# Fitting a helical minibinder to an Ea22-like protein

How does a small protein grip a long surface where oily and charged side chains sit side by side? That is the problem posed by this ead/Ea22-like family protein from Enterobacteriaceae. Its mostly helical site mixes leucines and isoleucines, which favor burial, with glutamates and lysine, which need either water or a polar partner.

The target sequence is: MSELVKRGHDQAAELKSSCGAVDVREVAQLISDMATQLDVQLARSNALAAENAGLKSGILQASENMEAHHDDHGLFSYDADGEQMDALLRLCDAQDSIALLENAKTPATDAFLAEVRAQGVKSLSNAVQSVIAERQRHQSVEGWTPEHDDEHCNGELAMAAVCYINETGTVNRNGGKPWGWPWDASWWKPNARRRNLVKAGALILAEIERIDRAAGIGKGE

The starting minibinder, 66 residues long, is: SEAYRRQIRASLELLSYLDFLKENAERLHEGIGAGGAGAASRAFYALAIVSRQLLDLFDAFERASQ

All structures and binding effects described here are computed predictions, not measurements. Each design adds a mutation to the current lead, the best variant so far, and is compared with it.

## The surface around target M66 and E67

The first design puts A48Y in the binder's second helix, and the predicted consequence for complex formation is a gain. Alanine only grazes target M66. Tyrosine reaches far enough to lie against M66 and E67 and hydrogen-bonds to the glutamate, while binder R52 picks up a hydrogen bond to target S63. A ring with a polar tip plausibly suits this partly oily, partly charged patch. A48Y is carried forward in the current lead.

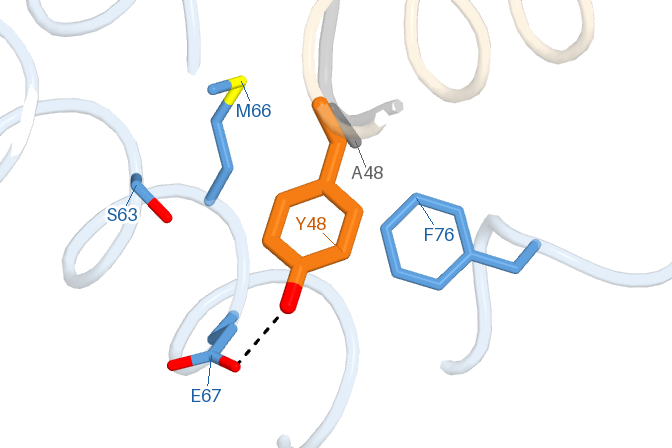
Binder A48Y, with the old side chain in gray, the new one in orange, and target S63, M66, E67 and F76 in blue. Throughout, dashed lines are the polar contacts of just the one model drawn; the description keeps to bonds found in a majority of the models.

## The target loop and the helix beyond it

L18Y, in the binder's first helix, is predicted to weaken binding greatly. Leucine makes only glancing contact with target loop residues A104 and T106, and with tyrosine the complex has no reliable arrangement. Light contact need not mean spare room: the longer, rigid ring may not fit beside the loop.

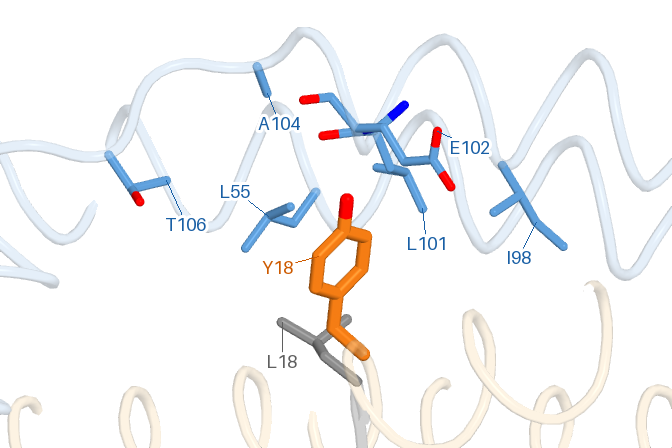
Binder L18Y with target L55, I98, L101, E102, A104 and T106.

For the Y4D variant, the computed strength of binding shrinks sharply. Near the start of the first helix, tyrosine covers target F112 and V116. Aspartate gives that up for a salt bridge to target R44. Farther away, binder L28 gains contact with target L91, while binder I32 and A37 lose target C92 and Q84, respectively. The new charge pair appears to be poor compensation for the lost aromatic packing.

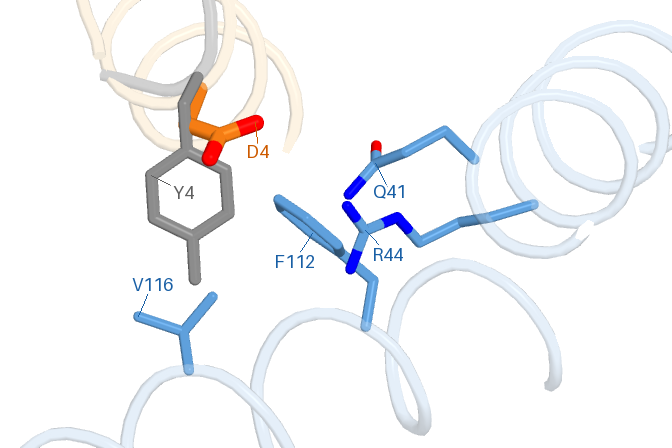
Binder Y4D with target Q41, R44, F112 and V116.

## Along the binder's two helices

Adding F58W to the second helix is expected to make binding much weaker. Phenylalanine rests against target N52, L55 and K56, whereas the tryptophan variant cannot be placed with confidence. Both side chains are aromatic, so the likely difficulty is the size and shape of the double ring.

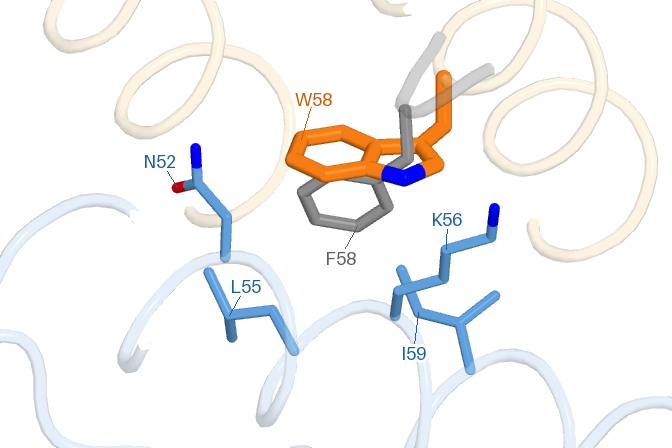
Binder F58W beside target N52, L55, K56 and I59.

The prediction for L28I, in the first helix, is weaker binding. Leucine and isoleucine both touch target I98, so the contacts do not explain the difference. Isoleucine branches closer to the backbone and is generally less comfortable in a helix, which may contribute.

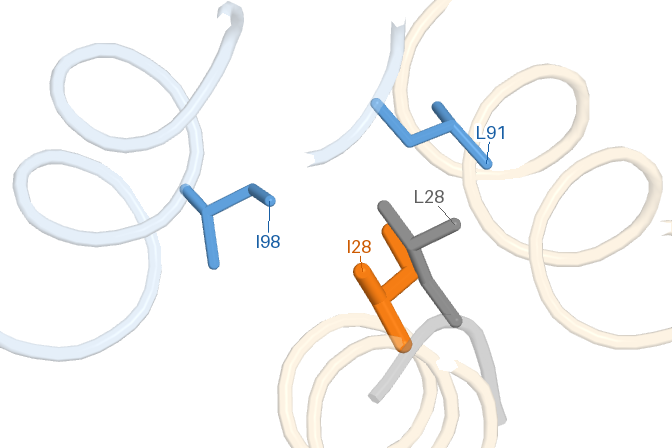
Binder L28I beside target L91 and I98.

With Q7M, early in the same helix, the modelled effect on complex formation is a large loss. Glutamine lies against target L48 and F112, and methionine leaves the binding geometry uncertain. Those oily neighbors would seem to welcome methionine, so the contacts offer no clear reason for the result.

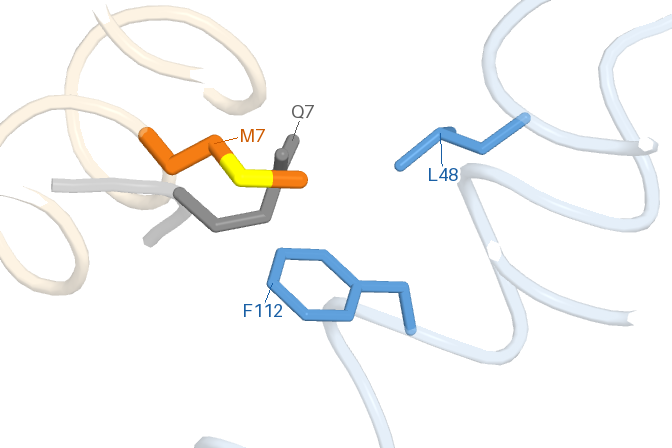
Binder Q7M with target L48 and F112.

I32T, toward the end of the first helix, substantially weakens predicted binding. Isoleucine nestles against target L91, C92 and Q95, but no dependable complex emerges with threonine. Threonine keeps the branched shape while being smaller and carrying a hydroxyl, which suggests that this spot needs the nonpolar bulk.

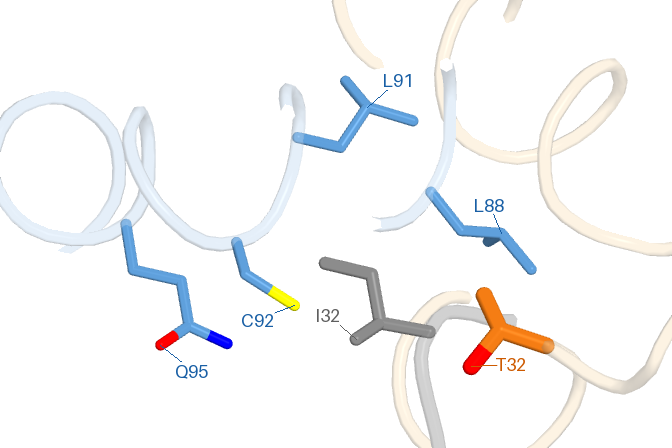
The I32T variant laid onto the earlier design's pose, with target L88, L91, C92 and Q95.

For the A25K variant, expected binding strength falls steeply. This first-helix alanine sits against target E102, so lysine might seem to offer a salt bridge, yet the variant has no well-defined bound position. Opposite charges help only when the geometry lets them meet, and a long side chain may crowd a place where a methyl group fits.

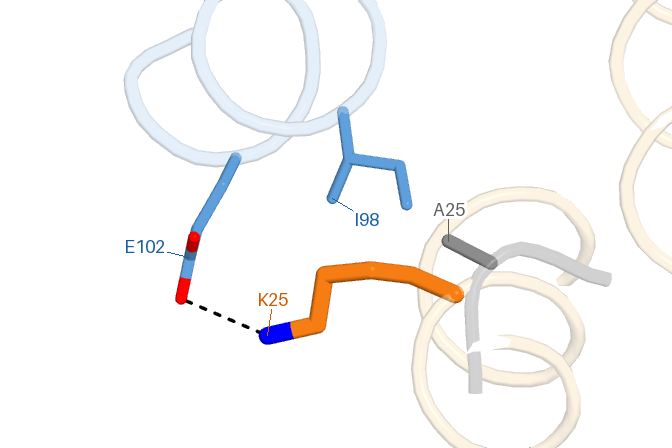
Binder A25K with target I98 and E102.

## The interface margin and the patch at target F112

Putting R42V into the second helix should, by prediction, make binding weaker. Neither arginine nor valine keeps a consistent contact with the target, although binder I32 loses its contact with target C92. The effect is probably indirect, perhaps arising from valine's lower preference for helices or from the missing charge.

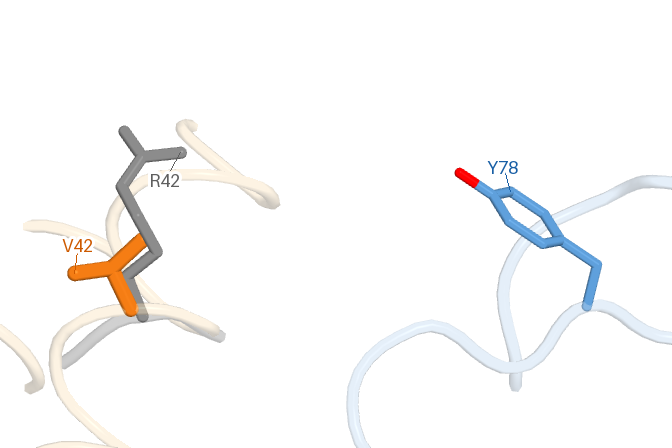
Binder R42V with target Y78.

The expectation for S11N, in the first helix, is that it weakens binding. Serine fits against target F112 and L113, and asparagine keeps both while also reaching T109. Elsewhere, however, binder Y4 loses target V116, binder Q7 loses target L48, and binder I32 loses target C92. The larger residue may nudge the helix out of place, gaining a local contact at the expense of others.

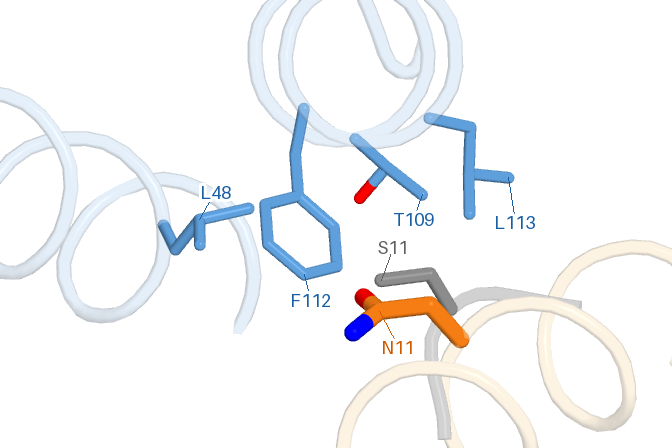
Binder S11N among target L48, T109, F112 and L113.

## The second helix and the connecting loop

L55F, in the binder's second helix, brings a large predicted loss in complex formation. Leucine meets target I59 and L60, while the phenylalanine variant finds no convincing placement. The side chain is still hydrophobic, so the patch seems to care about shape as well.

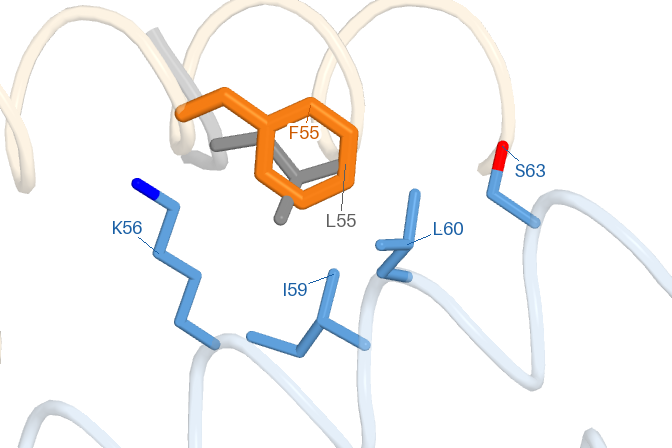
Binder L55F with target K56, I59, L60 and S63.

F44S, earlier in that helix, severely weakens modelled binding. In the current lead, phenylalanine spans target M66, F76, L91 and A94, drawing together residues far apart in sequence. With serine, the bound structure is uncertain. A small polar group probably cannot fill the hydrophobic space that the ring occupies.

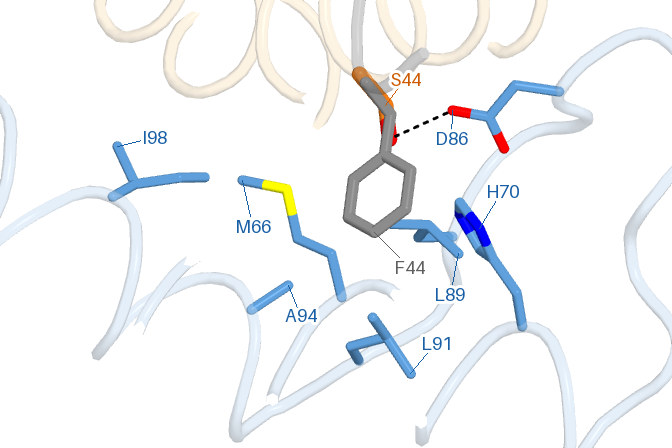
Binder F44S with target M66, H70, D86, L89, L91, A94 and I98.

For the G35V variant, computed binding strength drops a long way. Glycine sits in the loop between the binder's helices and just brushes target L88, and the valine variant yields no trustworthy complex. Glycine can adopt backbone angles that valine resists, so the cause may be a distorted turn, though crowding against the target is also possible.

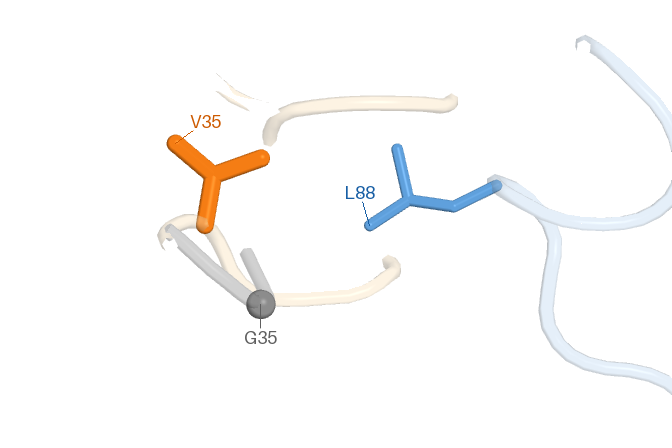
Binder G35V beside target L88.

## The target helix from N52 to L60

Adding A10F to the binder's first helix is predicted to make binding much tighter. Alanine has no lasting contact with the target, whereas phenylalanine reaches target N52. An aromatic ring can lie against an asparagine's flat amide, and because binder F58 also touches N52, the new ring plausibly extends an existing patch of packing. A10F joins A48Y in the current lead.

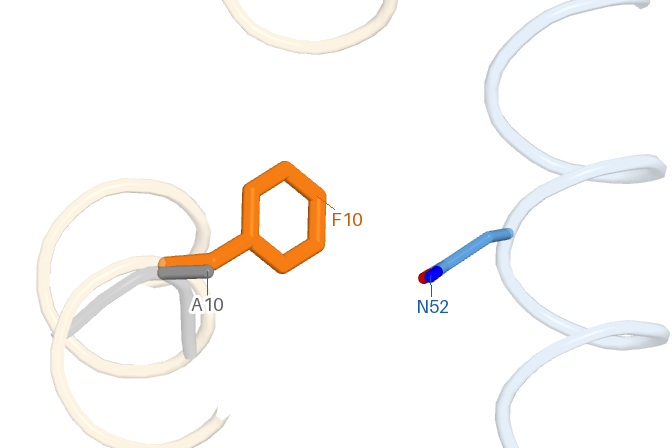
Binder A10F beside target N52.

The forecast for binder L55E, made on this new lead, is far weaker binding. Leucine still contacts target I59 and L60, and with glutamate there is no reliable bound arrangement. Placing a charge against those oily residues is probably costly, even with target K56 nearby. Together with L55F, this suggests that the position needs both leucine's nonpolar character and something close to its shape.

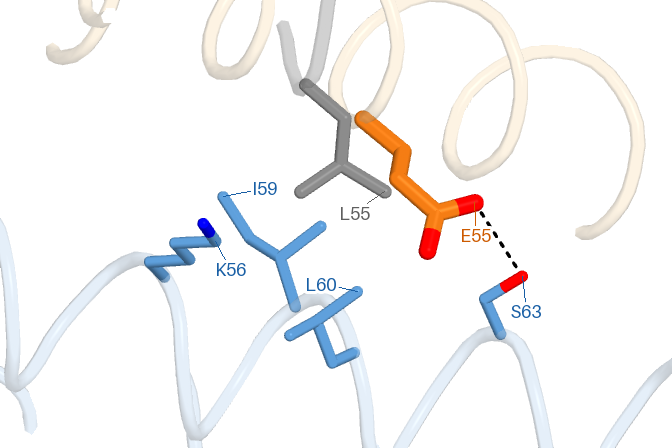
Binder L55E with target K56, I59, L60 and S63.

## The interface as a whole

The best design overall carries A10F and A48Y. Its predicted binding is far better than that of the start, and its interface is modelled with confidence.

Its sequence is: SEAYRRQIRFSLELLSYLDFLKENAERLHEGIGAGGAGAASRAFYALYIVSRQLLDLFDAFERASQ

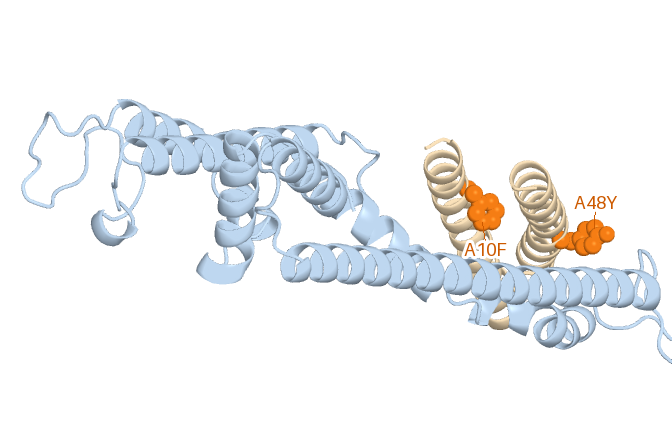
The whole final complex, with the target in pale blue, the binder in pale orange, and the side chains changed by A10F and A48Y as orange spheres.

The predictions favor a long, closely fitted, mostly hydrophobic face. On the binder's first helix, Y4, I8, L12 and L15 cover the target stretch from T106 to V116, while binder L28 and I32 meet the stretch from target L91 to I98. On the second helix, F44 lies against target M66, H69 and A94 in the final complex, and binder L54, L55 and F58 cover the helix around target I59. Among the variants compared, the preferred side chains are tyrosine at binder position 4, phenylalanine at 44 and 58, leucine at 28 and 55, and isoleucine at 32.

Aromatic rings are also favored over alanine at binder positions 10 and 48. F10 reaches target N52, and Y48 rests against target S63, M66 and E67. The tyrosine's hydrogen bond to E67 does not appear in the final complex, so packing looks like its steadier contribution. Polar partners complete the interface: binder H29 hydrogen-bonds to target Q95 and E102, binder R52 does so to target S63, and binder D59 and E62 form salt bridges with target K56. No mutation tests these three sets of pairings directly.

The predictions argue against replacing hydrophobic anchors with polar or charged residues, and against extra bulk at binder positions 18, 55 and 58. They favor keeping binder S11, A25 and G35 small, and retaining Q7 and R42, for reasons that are less clear. Added size seems to pay where a ring can reach more target surface while leaving the established packing largely in place.